Client: The site on my target, the acylphosphatase of Fundicoccus ignavus, has a phenylalanine in a loop, just after a histidine and a proline. My binder is a nanobody.

Target sequence: METYQIIVKGRVQGVGYRAHIYQNASQKDLHGNVRNLSDGSVQIILQGTEEDLKKMLQIVHKKAHPFMNAQHVDTKTIPSVKEYNDFSIIY

Starting nanobody: QVQLQESGGGLVQAGGSLRLSCAASRSPSKFIFANWYRQPPGMQRELVATINSKGKTIYADSVKGRFTISRDRARNTVYLQMNSLKPEDTGVYYCNALFQFEDYDKELFYWGQGTQVTVSS

Co-folded model of the target and the binder:
């Protein structure tokens, strides 16, 4: 079990990016959360197997539609100090 | 449970027109945007048009000037007016929308089942 912290910059707030991440992560039974940050970026915490995390990372980079644009994606593996039981959107 | 239902597809001769509709089964509290996609026979699904909550539109180059996306807020319906149709426009047309409903705290994407458009030469 690994935990990724992902910071996504670009046109990612107010464009359904959190919904895109939530629906895909839930479909893959990945756990963690997604939230908007005050600087206009989106933070994603993903917890699961390395295989599933790598598959989800491809989804993070994709444009779901023309008003959404993940221009820069910074991914770090972090210690799995907290165990997540679901995937949620934090407002 | 929310569903999107496409209608208005059919068989039409080249140069003709069709108007597709995409109706939501419930009124959203927040509409963010809607898209029309099409899947030509044996090809990948491609974006055709999008409209956001402020009425701004974006079109694929292949349909600019011929297709118009619009929204009727009162009917919870998004339209695609397709003029000057070409055989290349043949495919299954899907709508997709990002909504939030007042009894639900999440914005989610919804897809329709698709409607066939066939343009004969």
């Amino acid at each position: 079990m690994e935990t990724y912290q992902i910071i996504v910059k670009g046109r990612v707030q107010g464009v359904g990016y959190r919904a895109h991440i939530y629906q895909n992560a839930s479909q893959k039974d990945l756990h963690g959360n997604v939230r908007n940050l005050s600087d206009g970026s989106v933070q994603i915490i993903l917890q699961g197997t390395e295989e599933d995390l790598k598959k989800m990372l491809q989804i993070v980079h994709k444009k779901a539609h023309p008003f959404m644009n993940a221009q820069h994606v910074d991914t770090k593996t972090i210690p799995s100090v907290k165990e997540y039981n679901d995937f949620s959107i934090i407002y | 449970q929310v569903q999107l239902q496409e209608s208005g597809g059919g068989l039409v001769q080249a140069g003709g027109s069709l108007r597709l509709s995409c109706a939501a089964s419930r009124s959203p509290s927040k509409f963010i945007f809607a898209n029309w996609y099409r899947q030509p026979p044996g090809m990948q699904r491609e974006l055709v048009a999008t409209i956001n909550s402020k009425g701004k539109t974006i079109y694929a180059d292949s349909v600019k000037g011929r297709f118009t996306i619009s929204r009727d807020r009162a009917r919870n319906t998004v339209y695609l007016q397709m003029n000057s149709l070409k055989p290349e426009d043949t495919g299954v047309y899907y709508c997709n929308a990002l909504f939030q409903f007042e009894d639900y705290d999440k914005e989610l994407f919804y897809w329709g089942q698709g409607t066939q458009v066939t343009v004969s030469s």

Consultant: Every structure and binding effect here is calculated and would need checking by experiment. Numbering runs sequentially along each chain, with no antibody scheme. Each trial makes substitutions in the binder, always in the best design so far.

Client: Which binds more strongly, L108I or the starting design?

Consultant: The starting design is predicted to. Isoleucine moves this CDR3 side chain's branch nearer the backbone, but neither design has a reliable pose, so contacts cannot explain the loss.

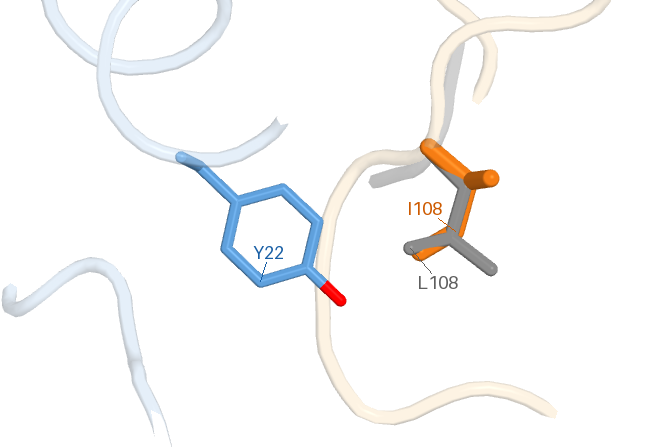
L108I near target Y22, designs superimposed, with the old side chain gray, the new one orange and target residues blue. In every panel, a dashed line is a polar contact in that particular model; the text follows the consensus of the predictions, so the two can differ.

Client: Is L108M a stronger binder?

Consultant: No, it is predicted to be weaker. Methionine is hydrophobic like leucine, though unbranched and more flexible. The binder's placement remains uncertain.

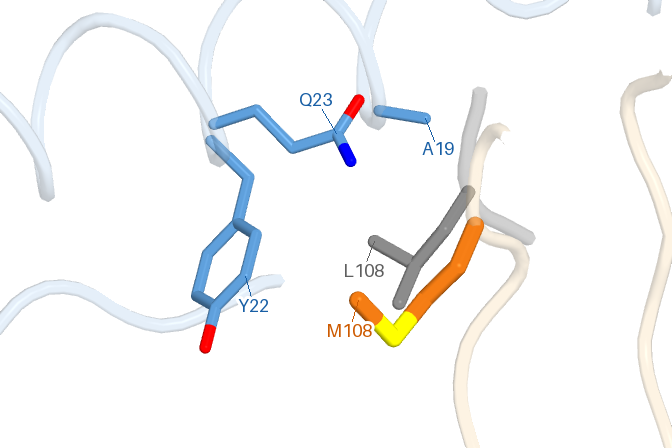
L108M with target A19, Y22 and Q23.

Client: Would you keep I58A or drop it?

Consultant: Drop it; modelled binding suffers. Alanine removes most of a hydrophobic CDR2 side chain, though I cannot identify a lost contact.

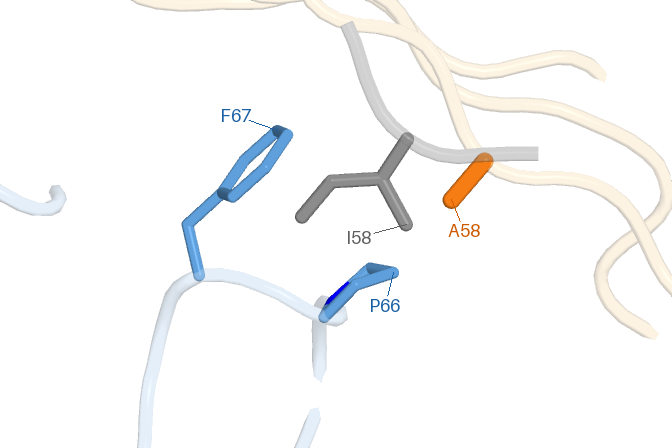
I58A with target P66 and F67.

Client: How does F33T/L108S rank?

Consultant: It looks about equivalent in the predictions, so the starting design stays. Both CDR1 and CDR3 gain a small hydroxyl side chain. No clear pose emerges, and the two effects cannot be separated.

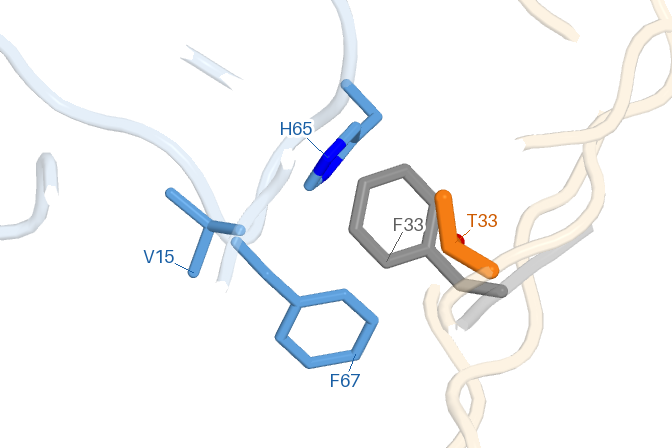
F33T with target V15, H65 and F67.

Client: Does L98D bind more strongly?

Consultant: No, computed binding is weaker. A negative charge replaces a hydrophobic CDR3 residue, with no dependable structure to show the consequences.

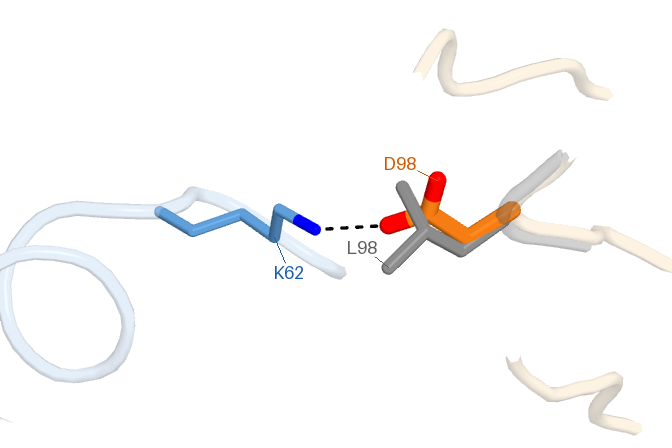
L98D near target K62, designs superimposed.

Client: Should I keep I58S/L108Q?

Consultant: Drop it; binding is expected to suffer. Two hydrophobic residues, in CDR2 and CDR3, turn polar together. Either could be responsible, and the pose is unresolved.

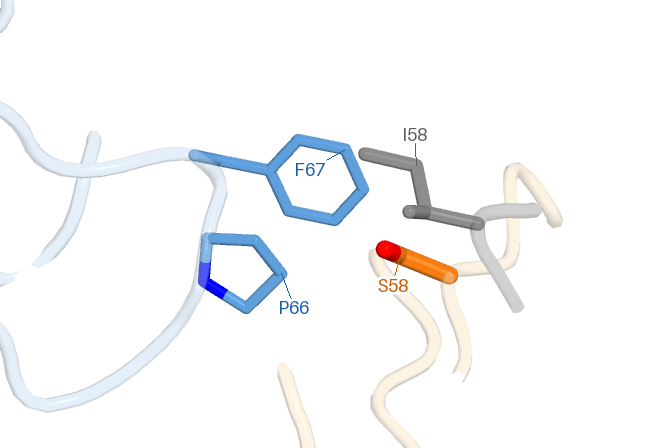
I58S with target P66 and F67.

Client: Which ranks higher, N52I or the starting design?

Consultant: The starting design has the stronger predicted binding. This CDR2 substitution trades a hydrogen-bonding amide for hydrocarbon, without settling the binder on the target.

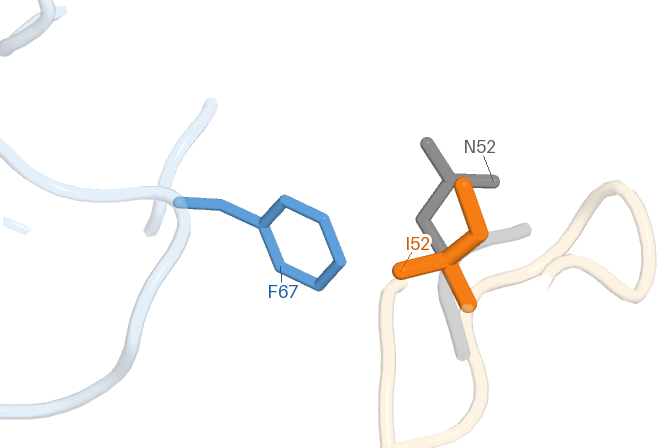
N52I with target F67.

Client: Is F109V stronger?

Consultant: No, it is modelled as weaker. Valine keeps this CDR3 position hydrophobic but gives up the ring and much of its reach. I have no trustworthy contacts to compare.

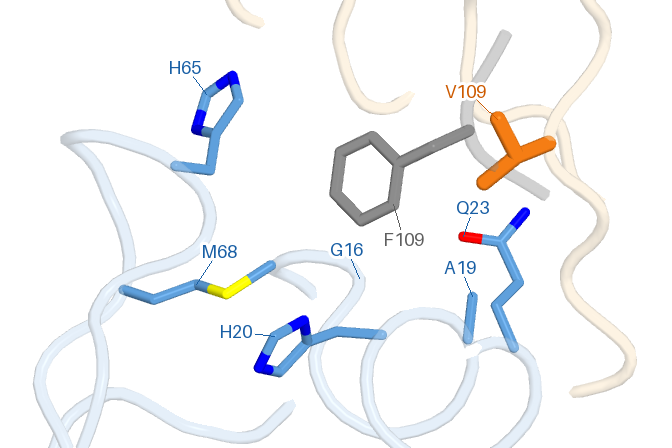
F109V with target G16, A19, H20 and H65.

Client: Keep or drop F109N?

Consultant: Drop it; predicted binding falls. Polar asparagine loses as nonpolar valine does, so ring size may matter, although the placement is still unclear.

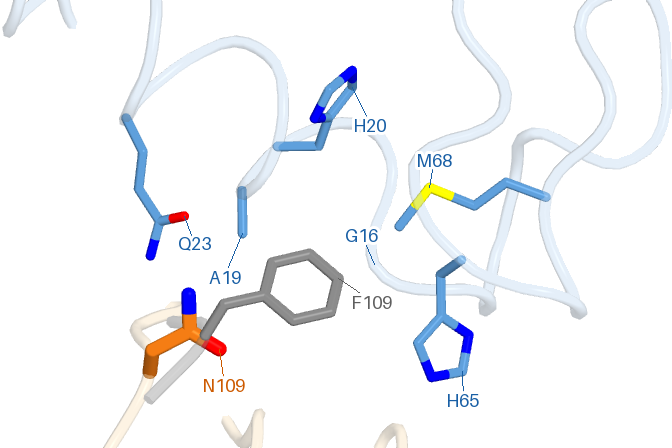
F109N with target A19, H20, Q23 and H65.

Client: How does I58P/F109M compare?

Consultant: The starting design is computed to bind more strongly. Proline constrains the CDR2 backbone, while methionine replaces the CDR3 ring with a flexible chain. Neither can be singled out, and no firm pose results.

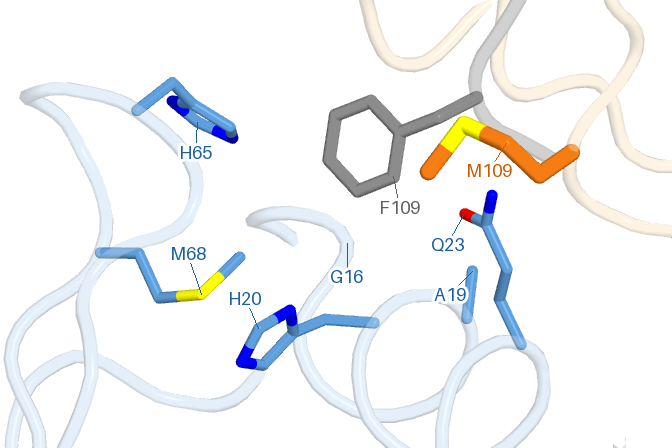
F109M with target A19, H20, H65 and M68.

Client: Is T50I/L98N a stronger binder?

Consultant: No, it is expected to be weaker. CDR2 gains hydrophobic bulk as CDR3 loses some, but the structures are too uncertain to say which matters.

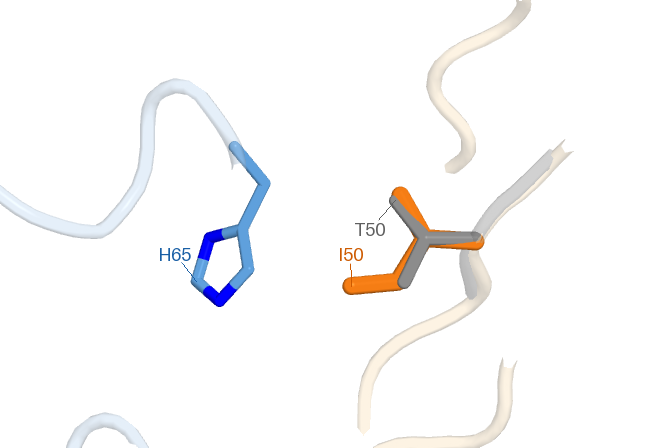
T50I near target H65, designs superimposed.

Client: Would you keep F109P?

Consultant: Drop it; modelled binding declines. Proline removes both the aromatic ring and the backbone NH of this CDR3 residue. Again, no reliable contacts are available.

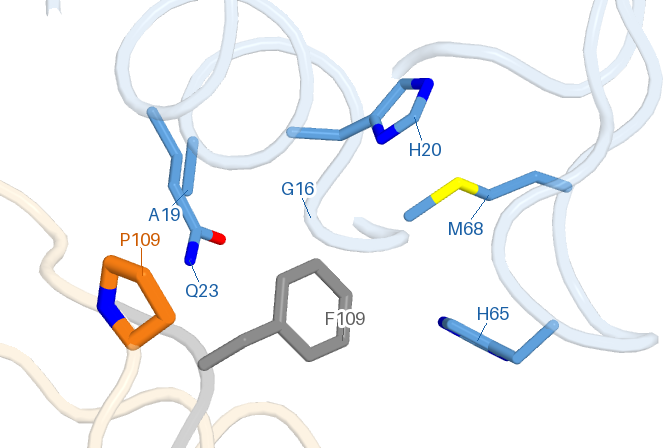
F109P with target G16, A19, H20 and Q23.

Client: Which binds more strongly, F33I or the starting design?

Consultant: The variant, by a large predicted margin, and it becomes the best design so far. The binder now takes a defined pose, with I33 in CDR1 resting against target H65 and F67. I infer that a compact hydrophobic side chain fits beside those rings better than phenylalanine. Threonine, smaller and more polar, brings no such gain when paired with L108S.

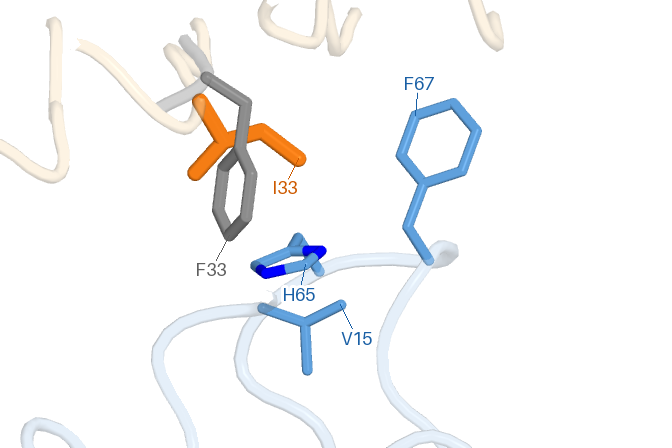
F33I with target V15, H65 and F67.

Client: On that design, is T50K stronger?

Consultant: No, it is predicted to be far weaker. Binder T50 in CDR2 lies against target P66 and F67, and with lysine the defined pose disappears. A long, charged side chain probably cannot be accommodated against those nonpolar rings.

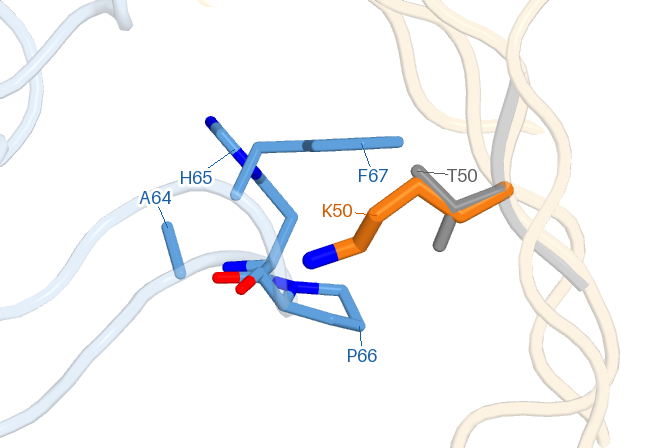
T50K with target A64, H65, P66 and F67, designs superimposed.

Client: Do I keep I58S/E107D?

Consultant: Drop it; computed binding suffers. Binder I58 touches target P66 and F67, whereas serine reaches only P66. In CDR3, E107 only grazes target R18, A19 and Y91, while D107 forms a salt bridge with R18 and a backbone hydrogen bond to Y91. The lost hydrophobic contact may outweigh those gains, which would fit the earlier loss with I58A.

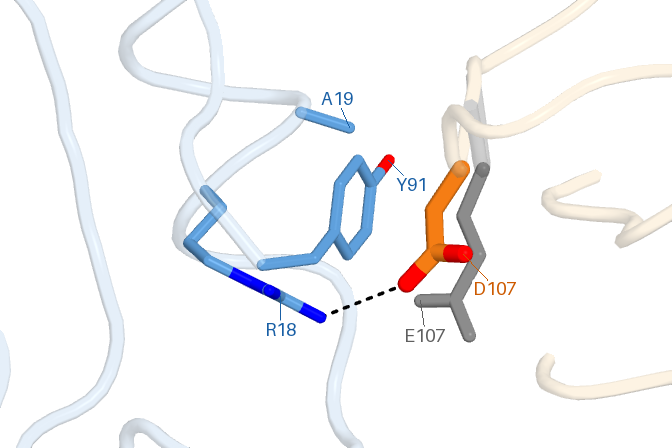
E107D with target R18, A19 and Y91.

Client: How does I33D rank against the best design so far?

Consultant: The best design so far is predicted to bind much more strongly. Aspartate hydrogen-bonds to target H65 but gives up isoleucine's packing against H65 and F67, and binder K106 loses its contact with target Y91. One hydrogen bond probably cannot repay the cost of stripping water from a charge and losing that packing.

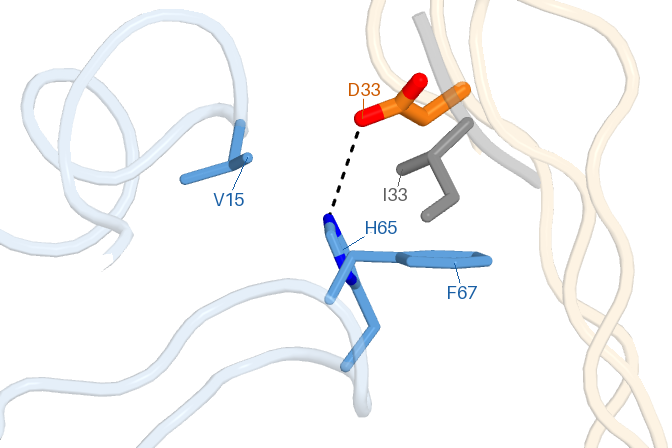
I33D with target V15, H65 and F67.

Client: Is I58T/L108D stronger?

Consultant: No, it is modelled as far weaker. Binder I58 covers target P66 and F67, and binder L108 leans on Y22 and Q23 in the target helix. With both replaced, the pose is no longer credible. Turning two separate hydrophobic contacts polar is a plausible cause, but I cannot divide the blame.

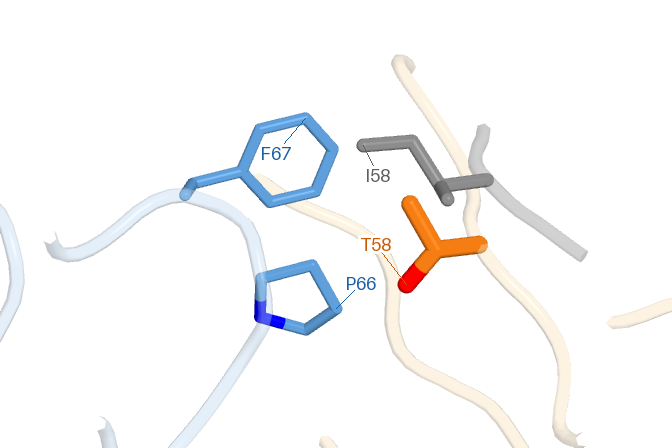
I58T with target P66 and F67.

Client: Keep or drop T50S/F109W?

Consultant: Keep it; predicted binding improves, making this the best design so far. Binder S50 retains threonine's contacts with target P66 and F67. Like phenylalanine, W109 sits against target G16, A19, H20 and H65 and makes a backbone hydrogen bond to Q23. It loses the contact with A64 but adds a hydrogen bond to the G16 backbone, presumably through its ring NH.

The surroundings shift too. Binder I33 exchanges target H65 for V15, binder N35 meets target P66, and binder N96 hydrogen-bonds to target H65, while binder Y37 loses its hydrogen bond to the target's A64 backbone. Tryptophan offers an appealing explanation, but neither substitution is tested alone.

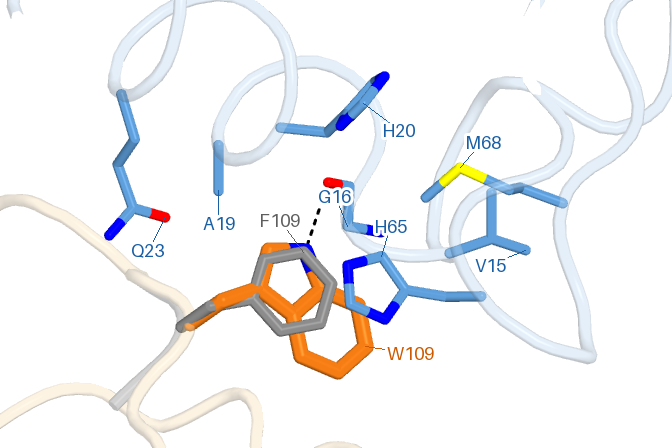
F109W with target G16, A19, H20, Q23 and H65.

Client: Which is stronger, F31I/E107D or the best design so far?

Consultant: The best design so far, by a wide computed margin. Position 31 in CDR1 has no persistent target contact with either side chain. Binder E107 and D107 both merely brush target A19 and Y91, with no salt bridge this time. The contacts do not explain the loss.

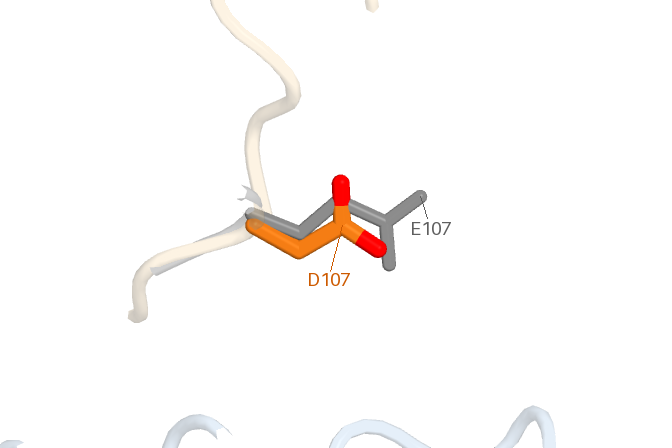
Close-up of E107D, with no target residue near enough to be drawn.

Client: Which design comes out best overall?

Consultant: F33I/T50S/F109W. It is predicted to bind far more strongly than the start, with moderate confidence in its interface.

Final nanobody: QVQLQESGGGLVQAGGSLRLSCAASRSPSKFIIANWYRQPPGMQRELVASINSKGKTIYADSVKGRFTISRDRARNTVYLQMNSLKPEDTGVYYCNALFQFEDYDKELWYWGQGTQVTVSS

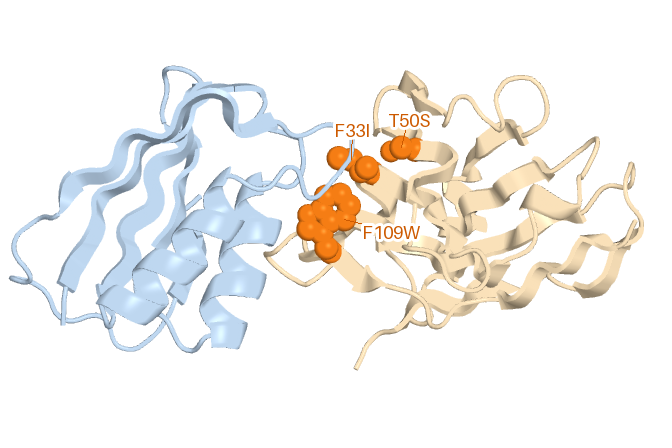
The final complex, target pale blue and binder pale orange, with side chains that differ from the start as orange spheres.

Client: What does this target want from a binder?

Consultant: The predictions favor close packing around the target's P66 and F67 loop. That means a compact hydrophobic residue at binder position 33, touching target V15 and F67, a small uncharged one at 50, and isoleucine at 58. Binder N35 and framework L47 also meet P66, while binder N52 and K56 meet F67.

For CDR3 they favor a large aromatic at 109, among target G16, A19, H20 and H65, and leucine at 108, against target Y22 and Q23. Binder L98 contacts target G16, and binder K106 lies against target Y22 and I89. Hydrogen bonds join binder N96 to target H65 and the backbone of binder D105 to target Y91.

They argue against aspartate or phenylalanine at binder position 33, lysine at 50, shrinking 58, replacing L98 or L108, and removing the aromatic ring at 109, although much of that evidence comes from paired substitutions or uncertain poses. An added hydrogen bond or salt bridge does not rescue predicted binding in the variants that give up side-chain contact with target F67.